Changing a nanobody against a Bacillus PPC domain

A tyrosine on one of the target's loops stood out at this site, with side chains from both CDR1 and CDR2 of the starting nanobody gathered around it. The target was a PPC domain-containing protein from the Bacillus cereus group, possibly just one domain of it. All structures and outcomes here were computed, and none was tested at the bench.

Target sequence: MRGSLLGDDSLDVYKFTVAEPRNLHIAVQNENKIGMTWVLHHESDLQQYVAYGKEQGDSIIESYQAKPGTYYLYVYKYTNQNGTYQLSIN

Starting nanobody (VHH): QLQLVESGGGLVQPGGSLRLSCEASGFNFEFLVMYWYRQAPGKQRELVAFISMGGRTGYADSVKGRFTISRDNAKNTVYLQMNSLRPEDTAIYYCVTKPIRGGRLLEYWGKGTPVTVSS

Predicted structure:
């Protein structure tokens, strides 16, 4: 899945549901080497992240042992740079 | 409640050094991107440096090679080491973070710590 963070569009939100406990593999490919990251919320607490992406070169990757429920993945830029990315949730 | 408290500012001669500290509370610190901003008299606030959750750093051109941002997650603290200080570095320095809360990017600022570089 491809997304963009351009100008005032500093945040993209992705919503998905996990039906059974499983390991999630979340990867964001930082195509323009901008200041960007991702954080993951579970529906039970939208004030604290349950996971965030770790940089490995141009990839921002983490595995997370997910309990059932609805998740919100926030992909955002923390600098004023513009860019595109590839997202995978497996 | 998220709070940011800066310390370490003061009066220093040109060419001198200072280390600023900012202690964060009320949020899981390792999940924060941390920033230092500064505002000189009569000027707009400007970004000085940032450090991501993973330790990636960036600097304003005016401070590259002289300032170093770092973090100690065990102490919930971000630092700004300022070397080779110049009169133009005189400003109030602010610790800042911009977490997502309630589905929105929010912006939290400390009260600031003044730095004066003067002979």
């Amino acid at each position: 899945m491809r997304g963009s963070l351009l100008g005032d569009d500093s945040l993209d939100v992705y919503k998905f549901t996990v039906a059974e406990p499983r390991n999630l593999h979340i990867a964001v490919q930082n195509e323009n080497k901008i200041g960007m990251t991702w954080v993951l919320h579970h529906e039970s607490d939208l004030q604290q992240y349950v996971a965030y992406g770790k940089e490995q070169g141009d990839s921002i990757i983490e595995s997370y042992q997910a309990k059932p429920g609805t998740y919100y993945l926030y992909v955002y830029k923390y600098t004023n740079q513009n860019g595109t990315y590839q997202l995978s949730i497996n | 409640q998220l709070q940011l408290v800066e310390s370490g500012g003061g009066l220093v001669q040109p060419g001198g050094s200072l280390r600023l500290s900012c202690e964060a509370s009320g949020f899981n610190f390792e999940f924060l991107v941390m920033y230092w901003y500064r505002q000189a008299p009569g000027k707009q606030r400007e970004l000085v440096a940032f450090i991501s959750m993973g330790g990636r750093t960036g600097y304003a051109d005016s401070v590259k090679g002289r300032f170093t941002i770092s973090r100690d997650n065990a102490k919930n603290t971000v630092y700004l080491q300022m070397n080779s200080l110049r009169p133009e570095d005189t400003a109030i320095y602010y610790c800042v973070t911009k977490p997502i809360r309630g589905g929105r990017l929010l912006e939290y600022w400390g009260k600031g710590t003044p730095v004066t570089v003067s002979s």

Numbering is sequential along each chain, with no antibody scheme. That tyrosine, target Y78, touched binder V33, Y35, F50 and S52. Binder F27, F31 and M53 covered the area around target Y49 and Y52, while I100 and L105 in CDR3 met target Y76. This design was the first running best.

1. With I100R, the predicted association of the binder with the target deteriorated sharply. In CDR3, I100 had rested against target Y74 and Y76 and made a backbone hydrogen bond to target Y49. The mutant could not be placed reliably, so it is only an inference that a long, charged side chain suited this aromatic patch poorly.

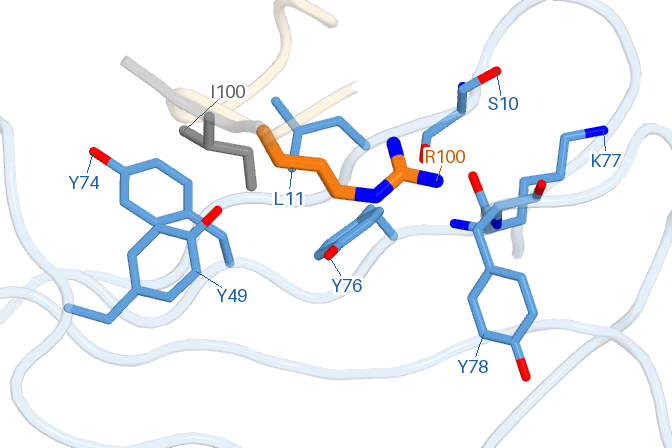
I100R laid onto the earlier design's pose, with the old side chain gray, the new one orange and target residues, including Y49, Y74 and Y76, blue. Each close-up shows one of several predicted models, with close polar atoms joined by dashes; the text goes by what most predictions agree on, which may be fewer bonds.

2. For the I100V mutant, predicted affinity rose relative to the running best. Valine kept isoleucine's contacts and backbone hydrogen bond and also touched target L11. It is similarly hydrophobic and beta-branched but one carbon smaller, so it may have settled in more easily. I100V was carried forward.

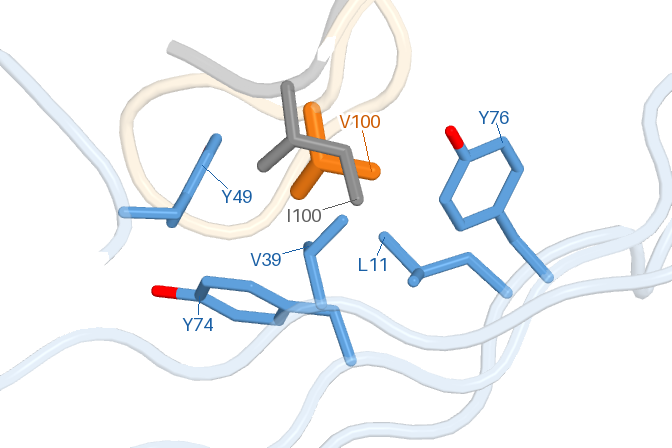
I100V with target L11, V39, Y49, Y74 and Y76.

3. With G54R, modelled binding weakened greatly. The CDR2 glycine had made no consistent contact. Arginine lay against target K54, and binder V100 lost touch with target L11. Bringing two positive side chains together was a plausible cause.

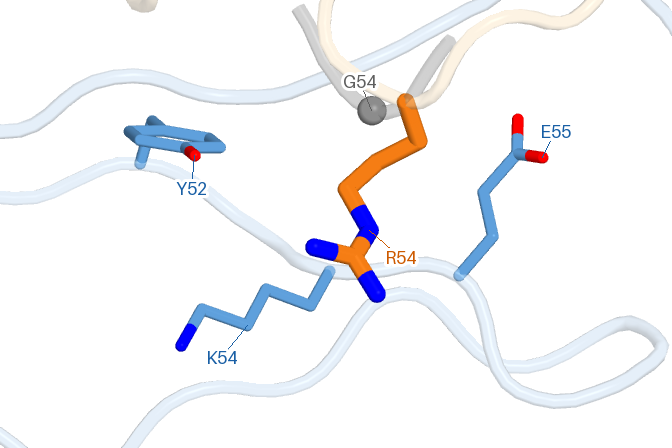
G54R with target Y52, K54 and E55.

4. Next came R56Y, and the predicted call was much reduced binding. In CDR2, R56 had only grazed target E55 and Y78, and the mutant gave no trustworthy pose. Such light contacts did not explain the loss, though the arginine's charge may have helped near the acidic target E55.

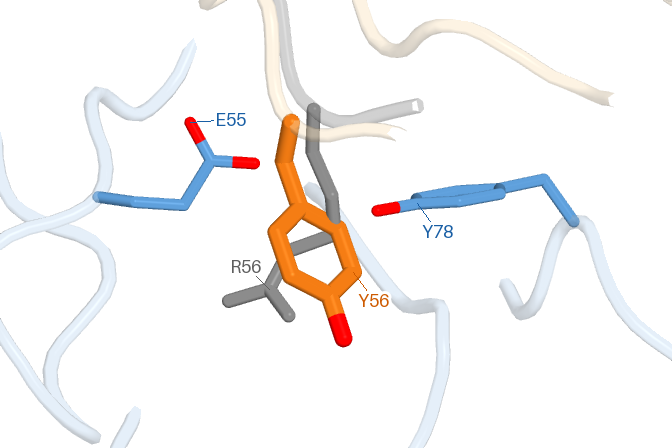
R56Y with target E55 and Y78.

5. R101Y left the binder's predicted hold on the target about as it was. The CDR3 arginine had brushed target Q47, and tyrosine leaned on it more fully. Extra contact with this polar loop residue apparently added little, and the change was not kept.

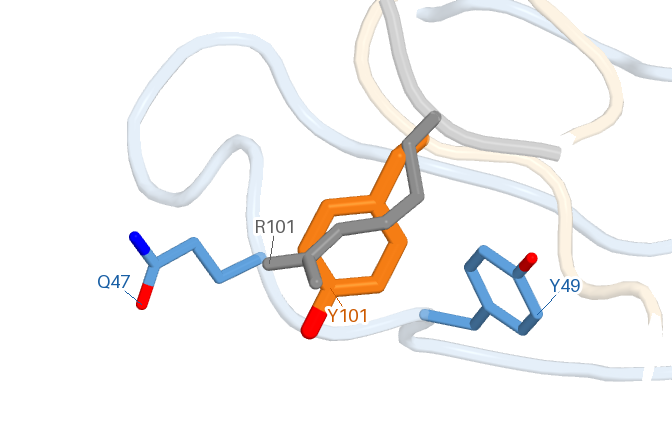
R101Y with target Q47 and Y49.

6. With S52W, the computed association deteriorated badly. The small CDR2 serine had sat against target Y78, whereas tryptophan met target H41 and Y74 in a different binding pose. There was probably no room for so large a ring in the original arrangement.

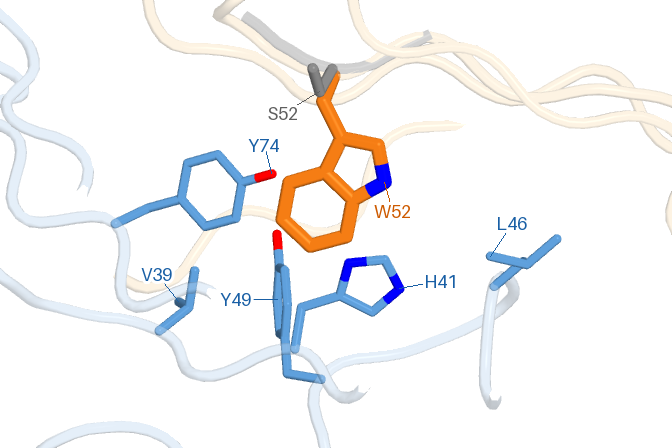
S52W, with the old binder laid onto the new pose, near target H41, Y49 and Y74.

7. For the V100L mutant, predicted affinity fell far below the running best. Leucine still touched target L11 and Y74, but lost target Y76 and the backbone hydrogen bond to target Y49. Binder L105 also came off target L11. Leucine branches farther from the backbone than valine or isoleucine, which may have kept CDR3 from seating closely.

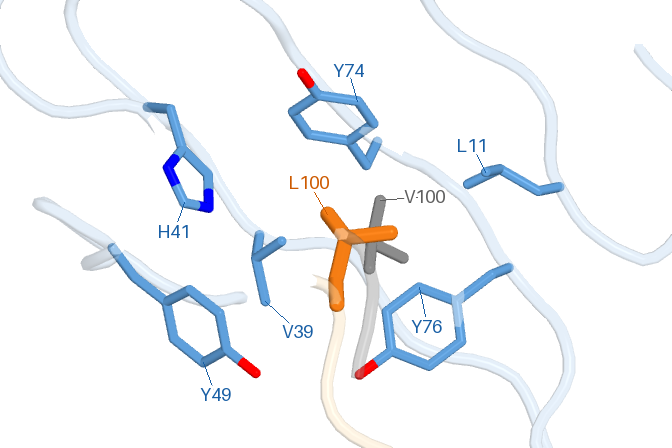
V100L with target L11, Y49, Y74 and Y76.

8. With M53W, modelled binding weakened severely. The CDR2 methionine had reached both T37 and Y52 of the target, and tryptophan kept only the tyrosine. Binder F27 lost target Y49, while binder V100 lost target L11 and its backbone bond to target Y49. A new backbone hydrogen bond between binder G102 and target L46 did not compensate. The rigid indole likely fitted worse than a flexible chain.

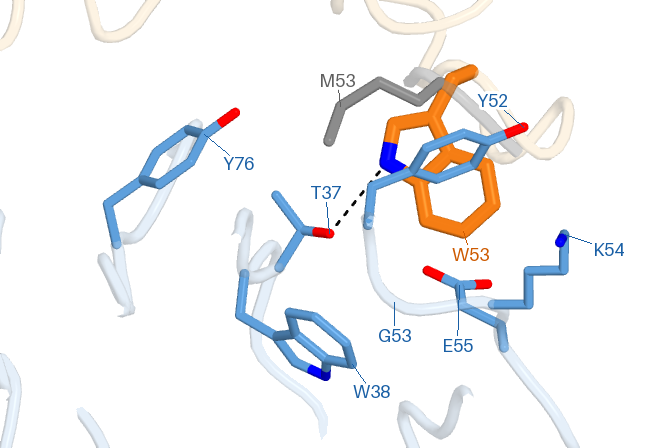
M53W with target T37, W38 and Y52.

9. For L105N, the prediction was a large reduction in binding. This CDR3 leucine had lain across target S10, L11 and Y76, and asparagine found no lasting contact. The shorter, polar amide presumably could not replace the hydrophobic packing.

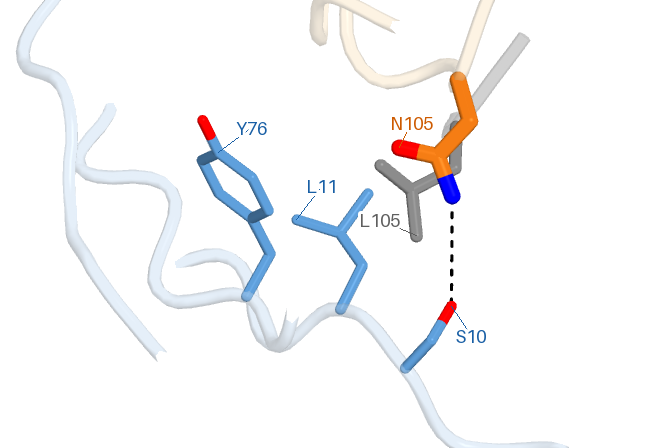
L105N with target S10, L11 and Y76.

10. F31L left the predicted hold looser than that of the running best. The CDR1 phenylalanine had covered target Y49, V50 and Y52, and leucine kept the tyrosines but missed the valine. Binder V100 traded target L11 for V39, and binder G102 gained a backbone hydrogen bond to target L46. A broad aromatic ring seemed the better match for this tyrosine-rich surface.

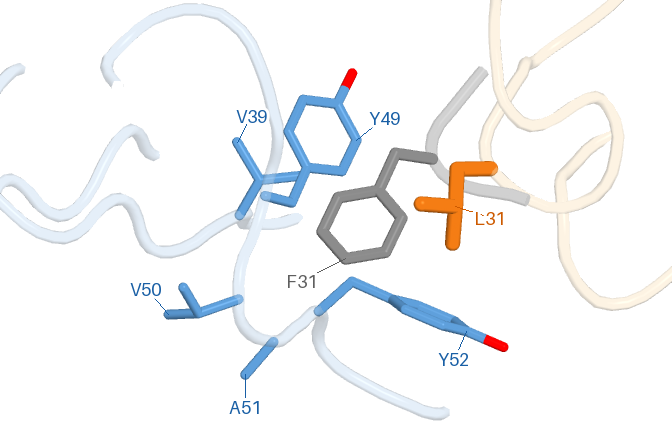
F31L with target Y49, V50, A51 and Y52.

11. With V100E, the modelled association deteriorated. Glutamate retained target L11 and Y74 and the backbone bond to target Y49. It added a hydrogen bond to target H41 but lost target Y76. The new bond may have only partly repaid the cost of putting a longer, charged group among hydrophobic residues.

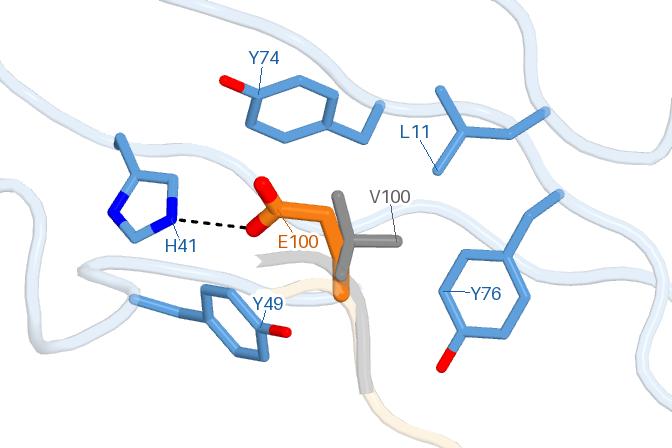
V100E with target L11, H41, Y49, Y74 and Y76.

12. For the L106V mutant, computed affinity rose above the running best. Neither residue at this CDR3 position touched the target consistently, so the contacts did not explain the gain. An effect on loop shape was possible. L106V was carried forward alongside I100V.

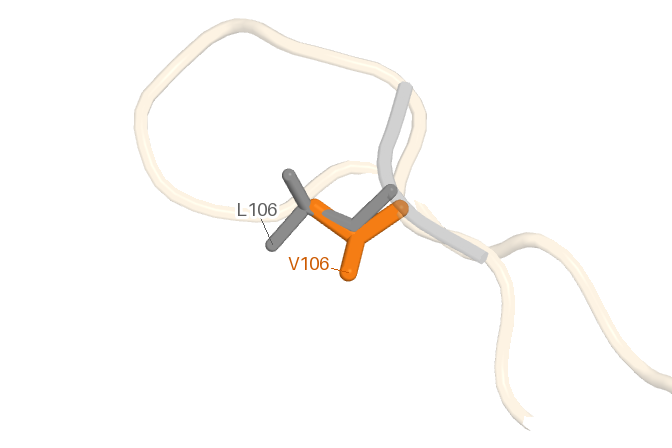
L106V, with no target residue close enough to be drawn.

13. With L105P, predicted binding weakened. Where leucine had rested on target S10, L11 and Y76, proline only skimmed the first two. Its compact ring probably lacked the reach, and may also have constrained the CDR3 backbone.

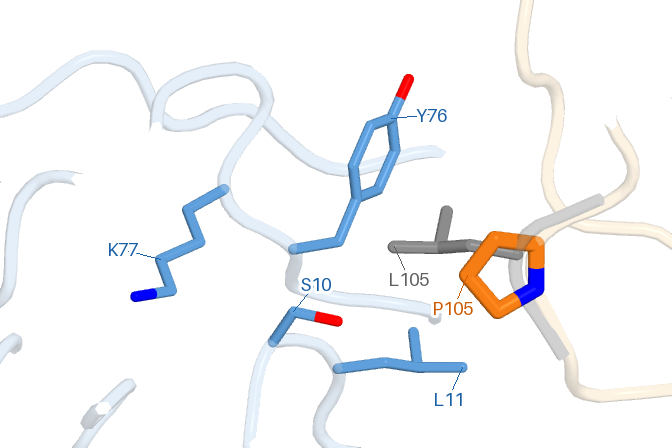
L105P with target S10, L11, Y76 and K77.

14. The next change was V100Y, and the predicted call was far weaker binding. Tyrosine kept target Y74 and Y76 and the backbone bond to target Y49, and reached target L11 too. However, the pose shifted, and binder L105 lost target S10 and Y76. The large ring seemed to be accommodated at the expense of the rest of CDR3.

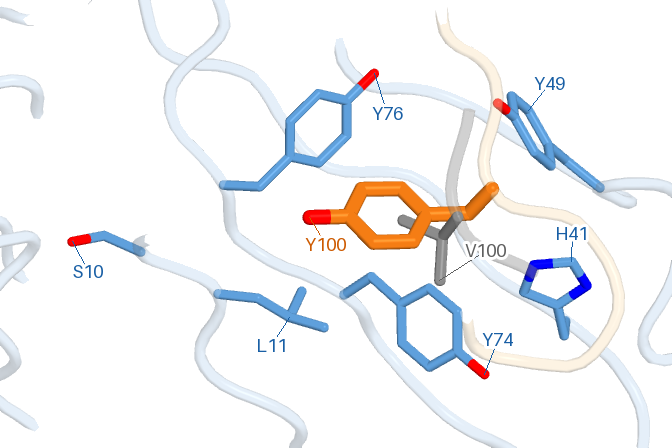
V100Y with target S10, L11, Y49, Y74 and Y76.

15. G54N left the modelled hold on the target tighter. Where glycine had offered no steady contact, asparagine hydrogen bonded to the backbone of target G53 and E55 and nestled against target K54 and E55. A short, neutral amide can pair with exposed backbone without repelling a lysine, which would explain why it fared differently from arginine. G54N joined I100V and L106V in the running best.

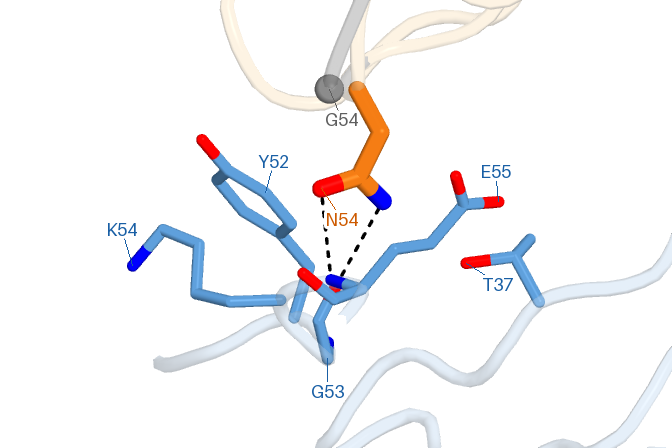
G54N with target G53, K54 and E55.

16. For V100L on this updated background, predicted affinity fell steeply. This time leucine kept all of valine's contacts and also leaned on target Y49. Elsewhere, binder N28 lost its backbone hydrogen bond to target Q48, and binder L105 lost target S10. As before, leucine's shape appeared to disturb other parts of the interface.

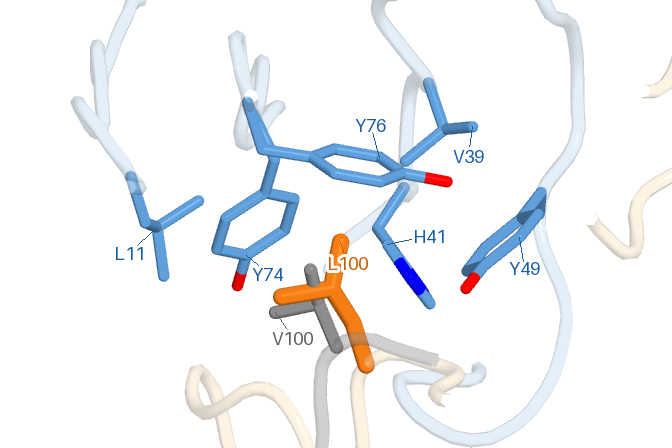
V100L with target L11, V39, H41, Y49, Y74 and Y76.

17. With V100A, the computed association seemed to hold. Alanine preserved the contacts with target L11, Y74 and Y76 and the backbone bond to target Y49. Binder F27 picked up target Q47 and binder N28 settled against target Q48, while binder L105 lost target S10. The position evidently tolerated trimming better than added bulk. Valine stayed in the running best.

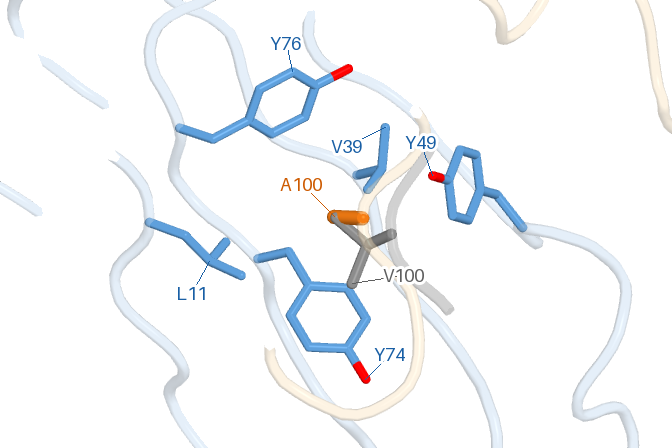
V100A with target L11, Y49, Y74 and Y76.

18. For the F50H mutant, predicted affinity stayed about level. The CDR2 phenylalanine had touched target Y78 and T79, and histidine kept the tyrosine alone. Binder E30 gained target Y52, and binder L105 lost target S10. A smaller, more polar ring was apparently sufficient, but the change was not carried forward.

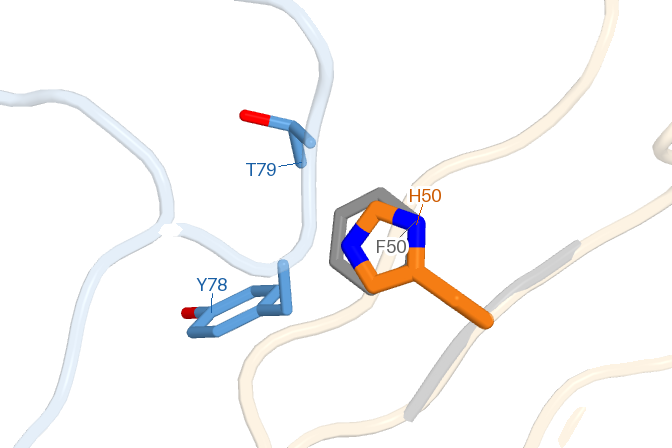
F50H with target Y78 and T79.

19. With F50A, modelled binding weakened drastically. Alanine hardly reached target Y78 and lost target T79. Binder Y35 lost its hydrogen bond to the backbone of target Y78, and binder L105 left target S10. New contacts from binder V33 to target Y76, and from binder R56 to target E55 and the backbone of target K33, did not make up for it. Together with F50H, this suggested that a ring here steadied the grip on the target loop.

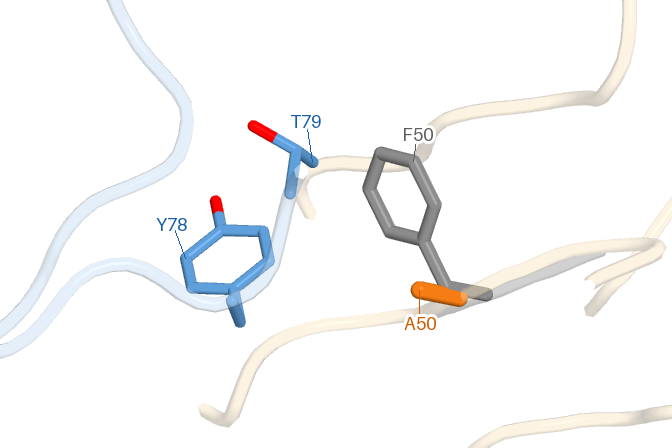
F50A with target Y78 and T79.

The best design overall carried G54N, I100V and L106V. It was predicted to bind far better than the start, and its interface was modelled with confidence.

Final sequence: QLQLVESGGGLVQPGGSLRLSCEASGFNFEFLVMYWYRQAPGKQRELVAFISMNGRTGYADSVKGRFTISRDNAKNTVYLQMNSLRPEDTAIYYCVTKPVRGGRLVEYWGKGTPVTVSS

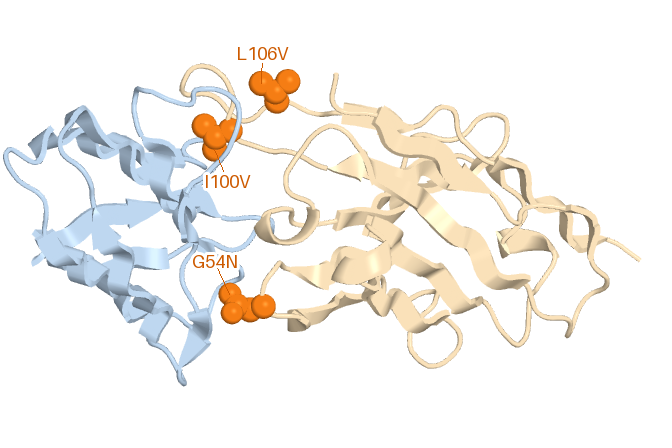
The whole final complex, with the target pale blue, the binder pale orange and the changed side chains N54, V100 and V106 as orange spheres.

The predictions favored a binder that fitted closely around the target's tyrosines. Against target L11, Y74 and Y76, that meant a small nonpolar residue at binder position 100, valine or alanine, with its backbone bonded to target Y49. Leucine at binder 105 completed this patch better than asparagine or proline. Valine at binder 106 was preferred to leucine, for reasons the contacts did not show.

Along target Y49 to Y52, the models favored an aromatic residue at binder 31, with the flexible M53 of the binder spanning target T37 and Y52. Around target Y78, they favored a ring at binder 50, phenylalanine or histidine, a small serine at binder 52 and an intact hydrogen bond from binder Y35. At the polar stretch from target G53 to E55, they favored a neutral amide at binder 54 and arginine at binder 56, which formed a salt bridge with target E55 in the final model.

The changes to avoid, by these predictions, were extra bulk at binder 52, 53 or 100, charge at binder 100, a positive side chain beside target K54, and removal of the rings at binder 31 and 50. Extra contacts at a changed residue were a poor guide when the rest of the interface loosened around it.